Interviewer: The target is a MerR family transcriptional regulator from Acetobacteraceae.

Target sequence: MTIGELARRTGVKPTTIRWYEGAGILPPPDRSGGGHRLYGPTHLARLEFVRRARELGIPLDEVRALLALADRSIRNRAEVHAVASARLADVERRLHRLAEFRDELQRAVETCAGHGSQRAASLGP

Starting binder sequence: DDDDDDDDDESSEYIKRMRAEFQEHLKMLRRMLRIAKRYLDKFDEEDEEDDEDDDDDDFYFWRIIFGIILLLFMLRKLERAFDDIIQ

Here is the predicted structure of the unmutated complex.
């Protein structure tokens, strides 16, 4: 597909797509038998991921690392497993810390209710 | 008609609501983590049993990548909400 078609499908401006190419976030497009630049399914999938990640505030460096993992996985299955395992372990640690915060919120609610002697809170009707 | 106590009760209800939403997001993230780990596990199994199943590796690879990206996104969003509460 052309850059205009890719832009329309993803909602990403052509100037941004070209920036991602120059920054190495998107691989260079293939060429047709006629010499035209052709963007394939991989470009569509990568651009959709980058757009979604950027809209949600994920740092481009983190998106880059995961895309680099994708690029390298074709060559070394053990390296893919090691990198993915490390990322999932990091996610698990951060989830554990957030669960501790949830428990602190629970204690804060319980302390506030017990300390204040609030009739509405204790009676619950 | 002094409703300052009601303001404190409304703040407590806000915290309870925030805790509930936080817990909902944590449950979703734990499920997504479990799914991503399962795909990574299958990625390894296909390698061990693989005669010519490179296409299956690509299938699980993309799902692992999708899972990790969504996990990082949802996790960061939740961490930002946490930072806002602390401040």

Designer: All structures and binding changes here are computed predictions, not measurements.

Interviewer: The first step makes Leu26→Ile and Phe66→Met in the binder. Leu26 rests on the target's Leu98, Ala99 and Arg102, and Phe66 on its Phe49. What happens?

Designer: Predicted affinity falls. Met66 adds target Leu67 and Ala70, but Ile26 loses Arg102. Isoleucine branches closer to the backbone and may fit less well, though either replacement could be responsible.

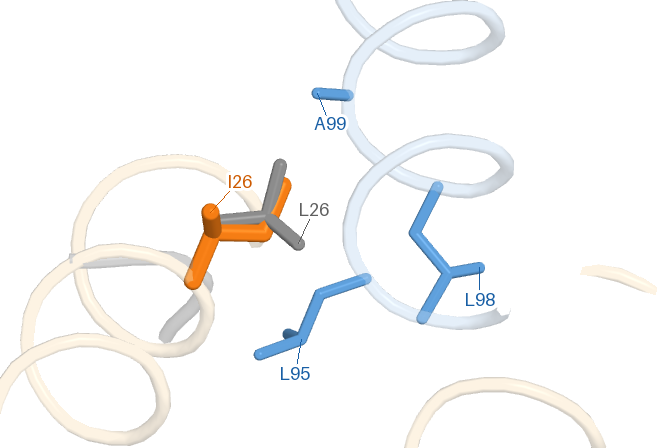
Leu26→Ile beside target Leu95, Leu98 and Ala99, with the old side chain gray, the new one orange and target residues blue. The close-ups each come from a single predicted structure, whose polar contacts are dashed; only those that persist from model to model count as bonds in the text.

Interviewer: What about Arg30→Asp with Leu75→Tyr? Arg30 grazes target Leu95 and Ala99, while Leu75 sits against target Val91, Arg94 and Leu95.

Designer: This is expected to be a far weaker binder, with no reliable bound structure. Tyrosine may crowd the site, or aspartate may destabilize the first helix.

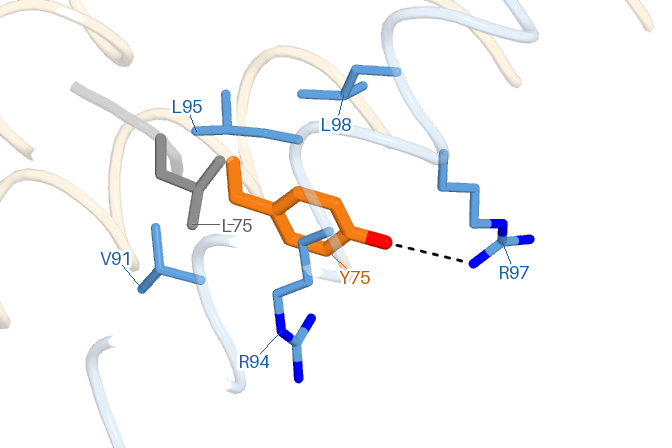
Leu75→Tyr near target Val91, Arg94 and Leu95.

Interviewer: And Leu40→Glu with Ile69→Thr? Leu40 meets target His81, Ala84 and Ser85, and Ile69 meets target Phe49 and Leu66.

Designer: The pair lowers predicted affinity. Glu40 only brushes His81, and Thr69 trades Phe49 for target Ala70. Both put polar groups where hydrophobic packing probably matters.

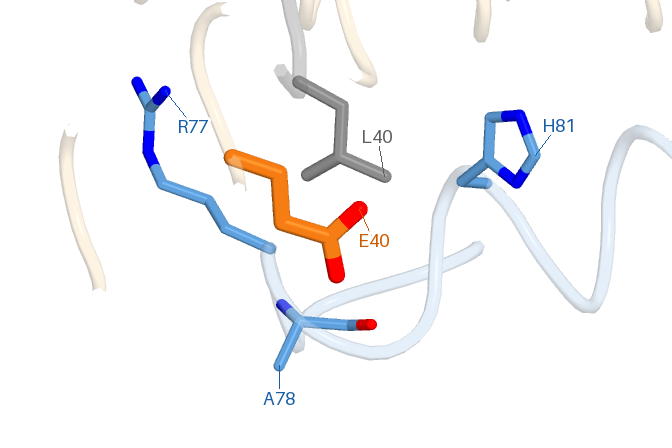
Leu40→Glu near target Arg77, Ala78 and His81.

Interviewer: Next come Ala36→Met and Asp50→Asn. Ala36 touches target Leu88, while Asp50, in a loop, has no stable target partner.

Designer: Predicted affinity falls. Met36 still touches Leu88, and binder Trp62 gains target Ala45 and Phe49, but binder Leu71 loses target Val91. Extra bulk at position 36 may shift how the helices sit.

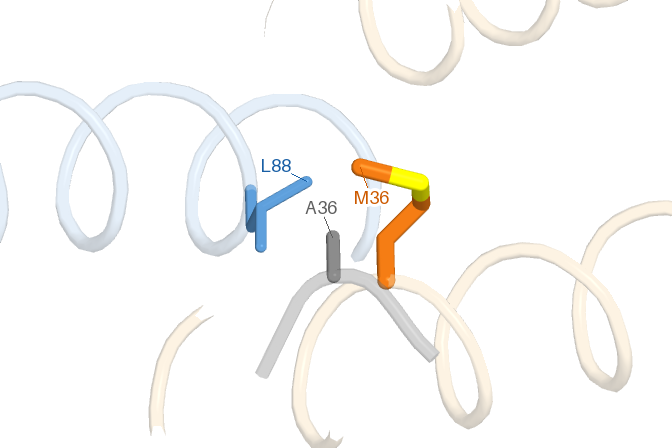
Ala36→Met beside target Leu88.

Interviewer: How do Arg19→Met and Phe22→Tyr fare? Arg19 lies on target Leu105 and hydrogen-bonds to target Gln106, and Phe22 contacts target Leu98, Phe101 and Arg102.

Designer: A weaker binder is expected, and its placement is too uncertain to assign contacts. Losing the hydrogen bond or burying tyrosine's hydroxyl could contribute.

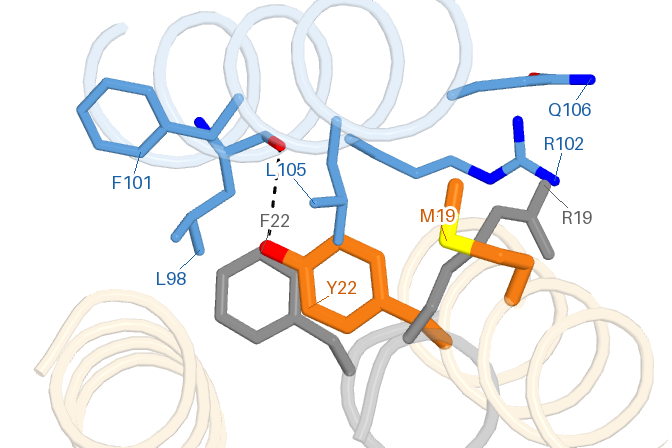
Arg19→Met and Phe22→Tyr with target Leu98, Phe101, Arg102, Leu105 and Gln106.

Interviewer: What of Asp44→Thr and Asp47→Tyr? Asp44 hydrogen-bonds to target His81, and Asp47 forms a salt bridge with target Arg77.

Designer: Predicted affinity is about unchanged, so the start remains the best design so far. Thr44 touches His81 without the hydrogen bond, and Tyr47 finds no lasting partner. Those polar links probably add little, perhaps because water competes for them.

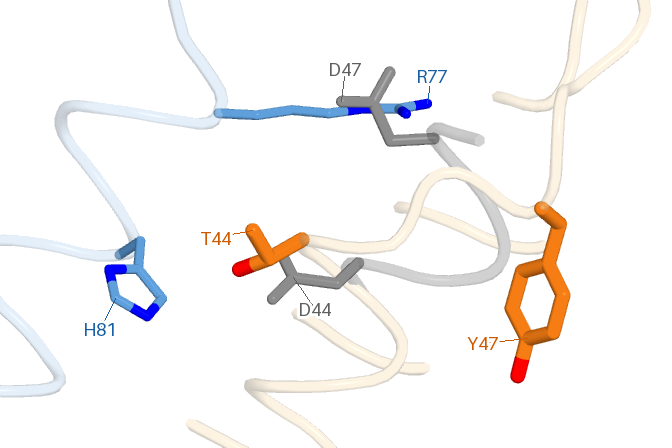
Asp44→Thr and Asp47→Tyr with target Arg77 and His81.

Interviewer: Then Phe66→Ala and Leu75→Ile, both in the second helix. The originals contact target Phe49 and the target's Val91, Arg94 and Leu95 patch, respectively.

Designer: Predicted affinity falls. Both positions keep their partners, so the contacts alone don't explain it. Alanine presumably buries less surface, and isoleucine may fit less snugly.

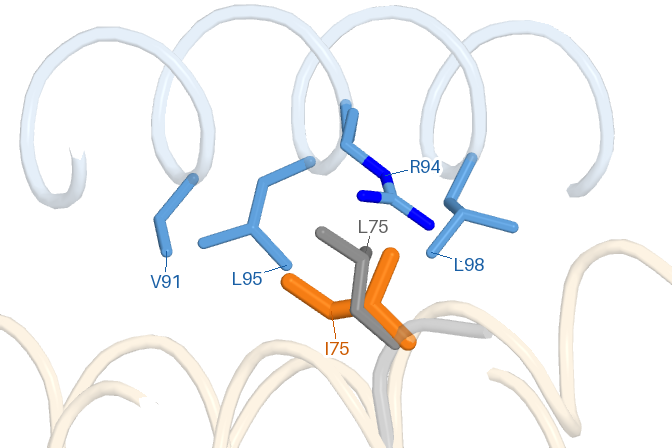
Leu75→Ile among target Val91, Arg94, Leu95 and Leu98.

Interviewer: What follows from Ser12→Phe and Leu26→Phe? Ser12 makes no consistent contact, and Leu26 has target Leu98, Ala99 and Arg102.

Designer: The design is expected to be a weaker binder. Yet Phe12 reaches target Val109, Cys112 and Ala113, and Phe26 adds target Leu95. The rings may touch more while fitting less comfortably.

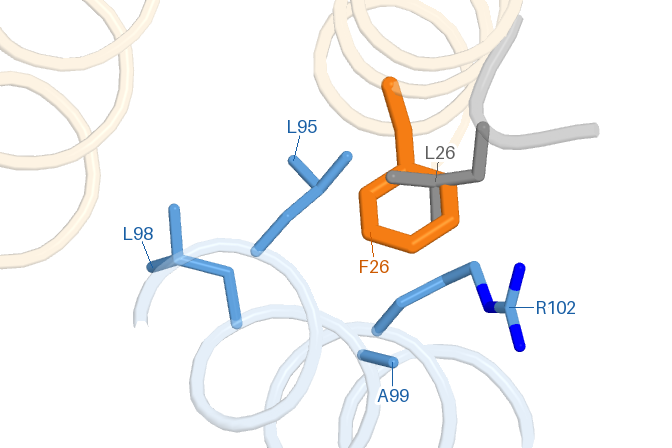
Leu26→Phe among target Leu95, Leu98, Ala99 and Arg102.

Interviewer: Suppose Leu26→Ile, at that same patch, comes with Ala36→Leu, where alanine touches target Leu88?

Designer: Predicted affinity drops. Leu36 keeps Leu88, but Ile26 holds only target Leu98, and binder Phe22 loses target Leu98 and Arg102. Disturbed packing seems to outweigh a new salt bridge from binder Arg76 to target Glu62.

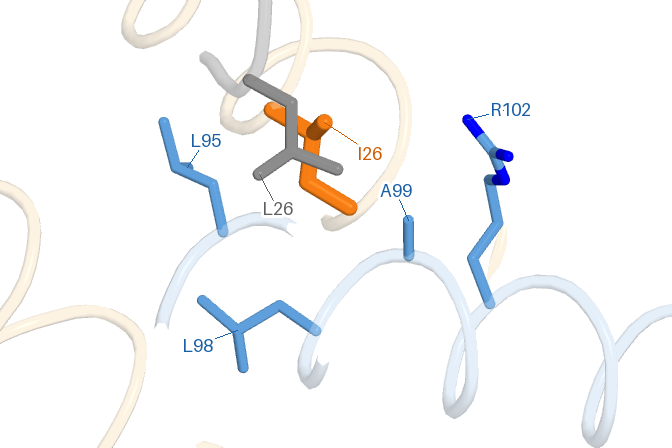
Leu26→Ile near target Leu95, Leu98, Ala99 and Arg102.

Interviewer: And Arg30→Gln with Phe66→Val? Arg30 skims target Leu95 and Ala99, and Phe66 leans on target Phe49.

Designer: Predicted affinity falls sharply, and no dependable binding arrangement emerges. Valine is smaller and less suited to a helix. Arg30 may also matter more than its contacts suggest, since both its replacements accompany large predicted losses.

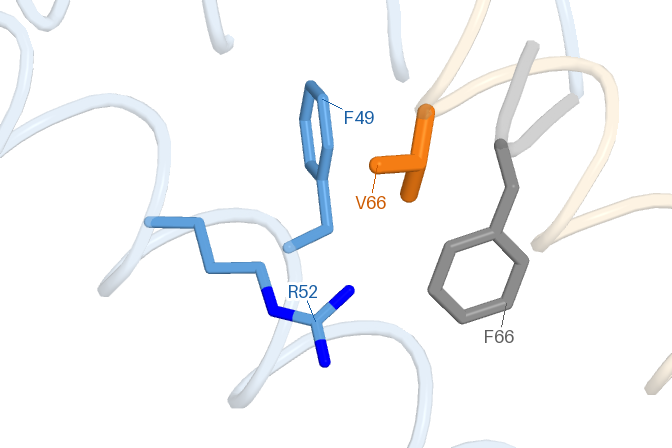
Phe66→Val near target Phe49 and Arg52.

Interviewer: How about Asp54→Gln and Leu75→Gln? Asp54 is a loop residue without a regular target partner, and Leu75 covers target Val91, Arg94 and Leu95.

Designer: A much weaker binder is expected, with its position on the target unresolved. A polar amide on that largely hydrophobic patch is the likelier cause, though the pairing leaves doubt.

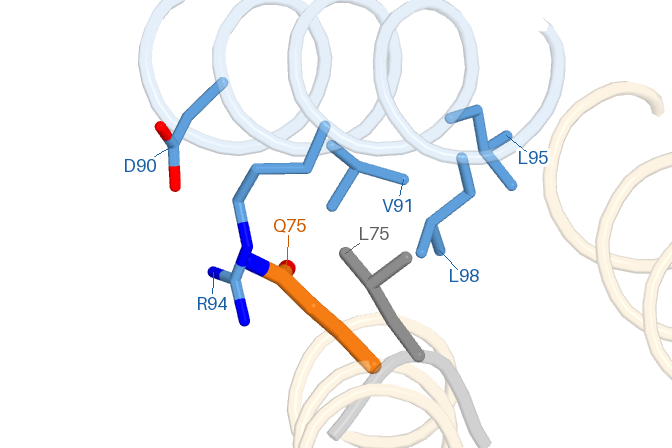
Leu75→Gln near target Val91, Arg94, Leu95 and Leu98.

Interviewer: Next are Arg19→Tyr and Leu33→His. Arg19 contacts target Leu105 and Gln106, and Leu33 sits among target Leu88, Val91, Glu92 and Leu95.

Designer: Predicted affinity rises, and both replacements carry forward in the best design so far. Tyr19 loses the hydrogen bond to Gln106 but keeps both neighbors and adds target Arg102. His33 retains leucine's partners and hydrogen-bonds to the Leu88 backbone. Elsewhere, binder Leu70 gains target Ala53, while binder Lys37 loses its salt bridge to Glu92. Tyrosine's broad face, histidine's combination of packing and bonding, or both may explain the gain.

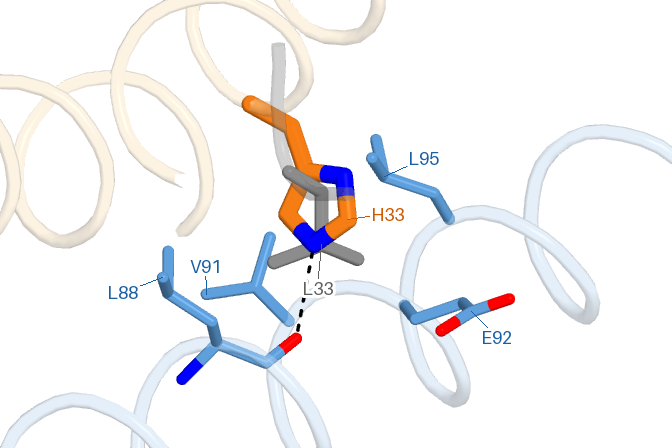
Leu33→His among target Leu88, Val91, Glu92 and Leu95.

Interviewer: From there, what do His33→Asp and Phe73→Ser do? His33 has those contacts, and Phe73 now lies against target Ile58, Glu62 and Leu66.

Designer: They bring a steep fall in predicted affinity, leaving no trustworthy model of the complex. Aspartate may repel target Glu92, while serine probably leaves a hydrophobic patch uncovered.

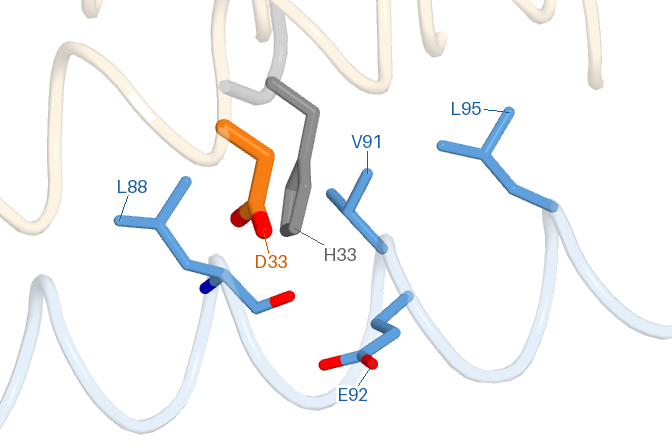
His33→Asp near target Leu88, Val91, Glu92 and Leu95.

Interviewer: And Phe59→Ile with Phe82→Leu? Phe59 has no persistent contact, and Phe82 touches target Phe101.

Designer: This is expected to be a stronger binder and becomes the best design so far, keeping both replacements. Ile59 reaches target Pro41 and Leu44, and Leu82 retains Phe101. Binder Asp58 and Ile65 gain target Pro41 and Ile74, respectively, though binder Ala36 loses target Leu88 and binder Leu40 loses target Ser85. Closer seating around position 59 is a plausible reason, but Leu82 may contribute too.

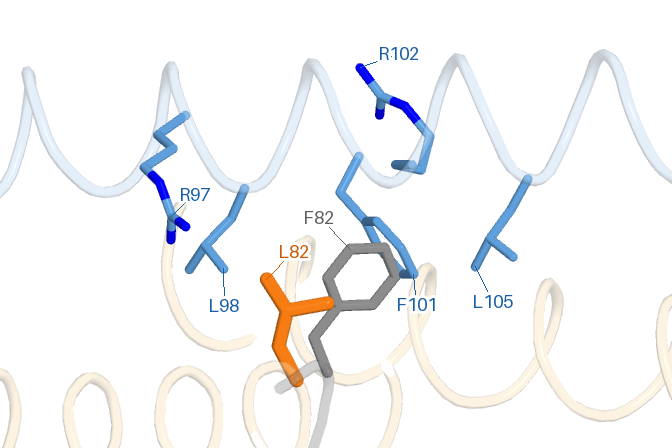
Phe82→Leu near target Leu98, Phe101 and Leu105.

Interviewer: What about Ser12→Phe with Leu75→Val? Here Ser12 just brushes target Cys112, and Leu75 meets target Val91 and Arg94.

Designer: Predicted affinity falls. Phe12 again reaches target Val109, Cys112 and Ala113, but binder Tyr19 loses Val109 and Val75 loses Val91. Valine may be too short, and the added ring may disturb nearby packing.

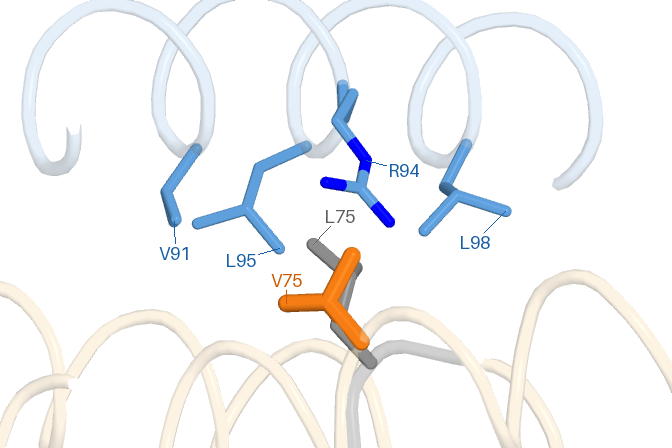
Leu75→Val near target Val91, Arg94, Leu95 and Leu98.

Interviewer: And Leu40→Phe with Phe66→Ile? Leu40 touches target His81 and Ala84, while Phe66 now spans target Ala45, Arg46, Phe49, Leu67 and Ala70.

Designer: The prediction is a weaker binder. Phe40 adds target Ser85 and Leu88, but Ile66 keeps only Phe49 and Ala70. Binder His33 loses its packing against Leu88, and binder Ile59 loses target Leu44. Position 40 may be overfilled and position 66 underfilled.

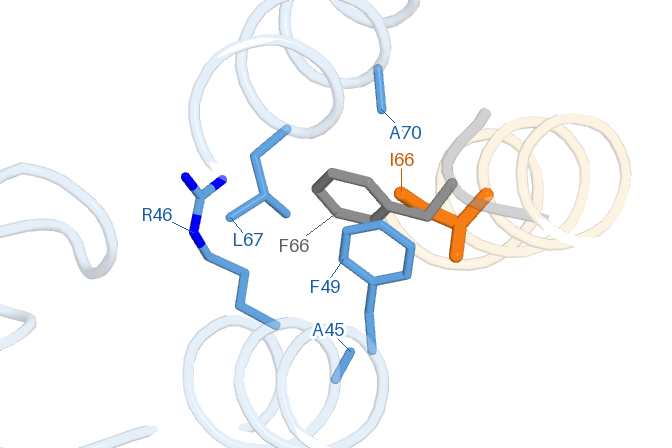
Phe66→Ile near target Ala45, Arg46, Phe49, Leu67 and Ala70.

Interviewer: Which design is best overall?

Designer: The one carrying Arg19→Tyr, Leu33→His, Phe59→Ile and Phe82→Leu. Its predicted affinity is far above the start's, and its interface is modelled with confidence.

Final binder sequence: DDDDDDDDDESSEYIKRMYAEFQEHLKMLRRMHRIAKRYLDKFDEEDEEDDEDDDDDDIYFWRIIFGIILLLFMLRKLERALDDIIQ

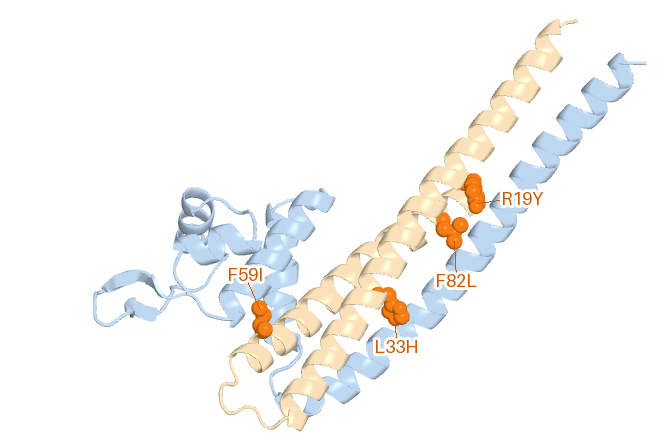
The final complex, with the target pale blue, the binder pale orange and side chains that differ from the start as orange spheres.

Interviewer: What does this target want from a binder?

Designer: The predictions favor two helices laying well-fitted, mostly hydrophobic side chains along the target helix from Val80 to Val109 and over the patch around target Phe49. Because replacements come in pairs, preferences at single positions are inferences.

On the binder's first helix, they favor aromatic Tyr19 and Phe22, leucines at 26 and 40, a small residue at 36, and His33, which both packs and hydrogen-bonds. On the second, they favor aliphatic Ile59, Ile69, Leu75 and Leu82, with broad rings at 66 and 73. The polar links from binder positions 44 and 47 appear more dispensable.

They argue against small or polar substitutes at hydrophobic binder positions 40, 69, 73 and 75, against replacing Arg30 or Phe66, and against branching near the backbone at 26 or 75. Extra bulk at 12, 26, 36 or 40 is also disfavored, even when it reaches more of the target.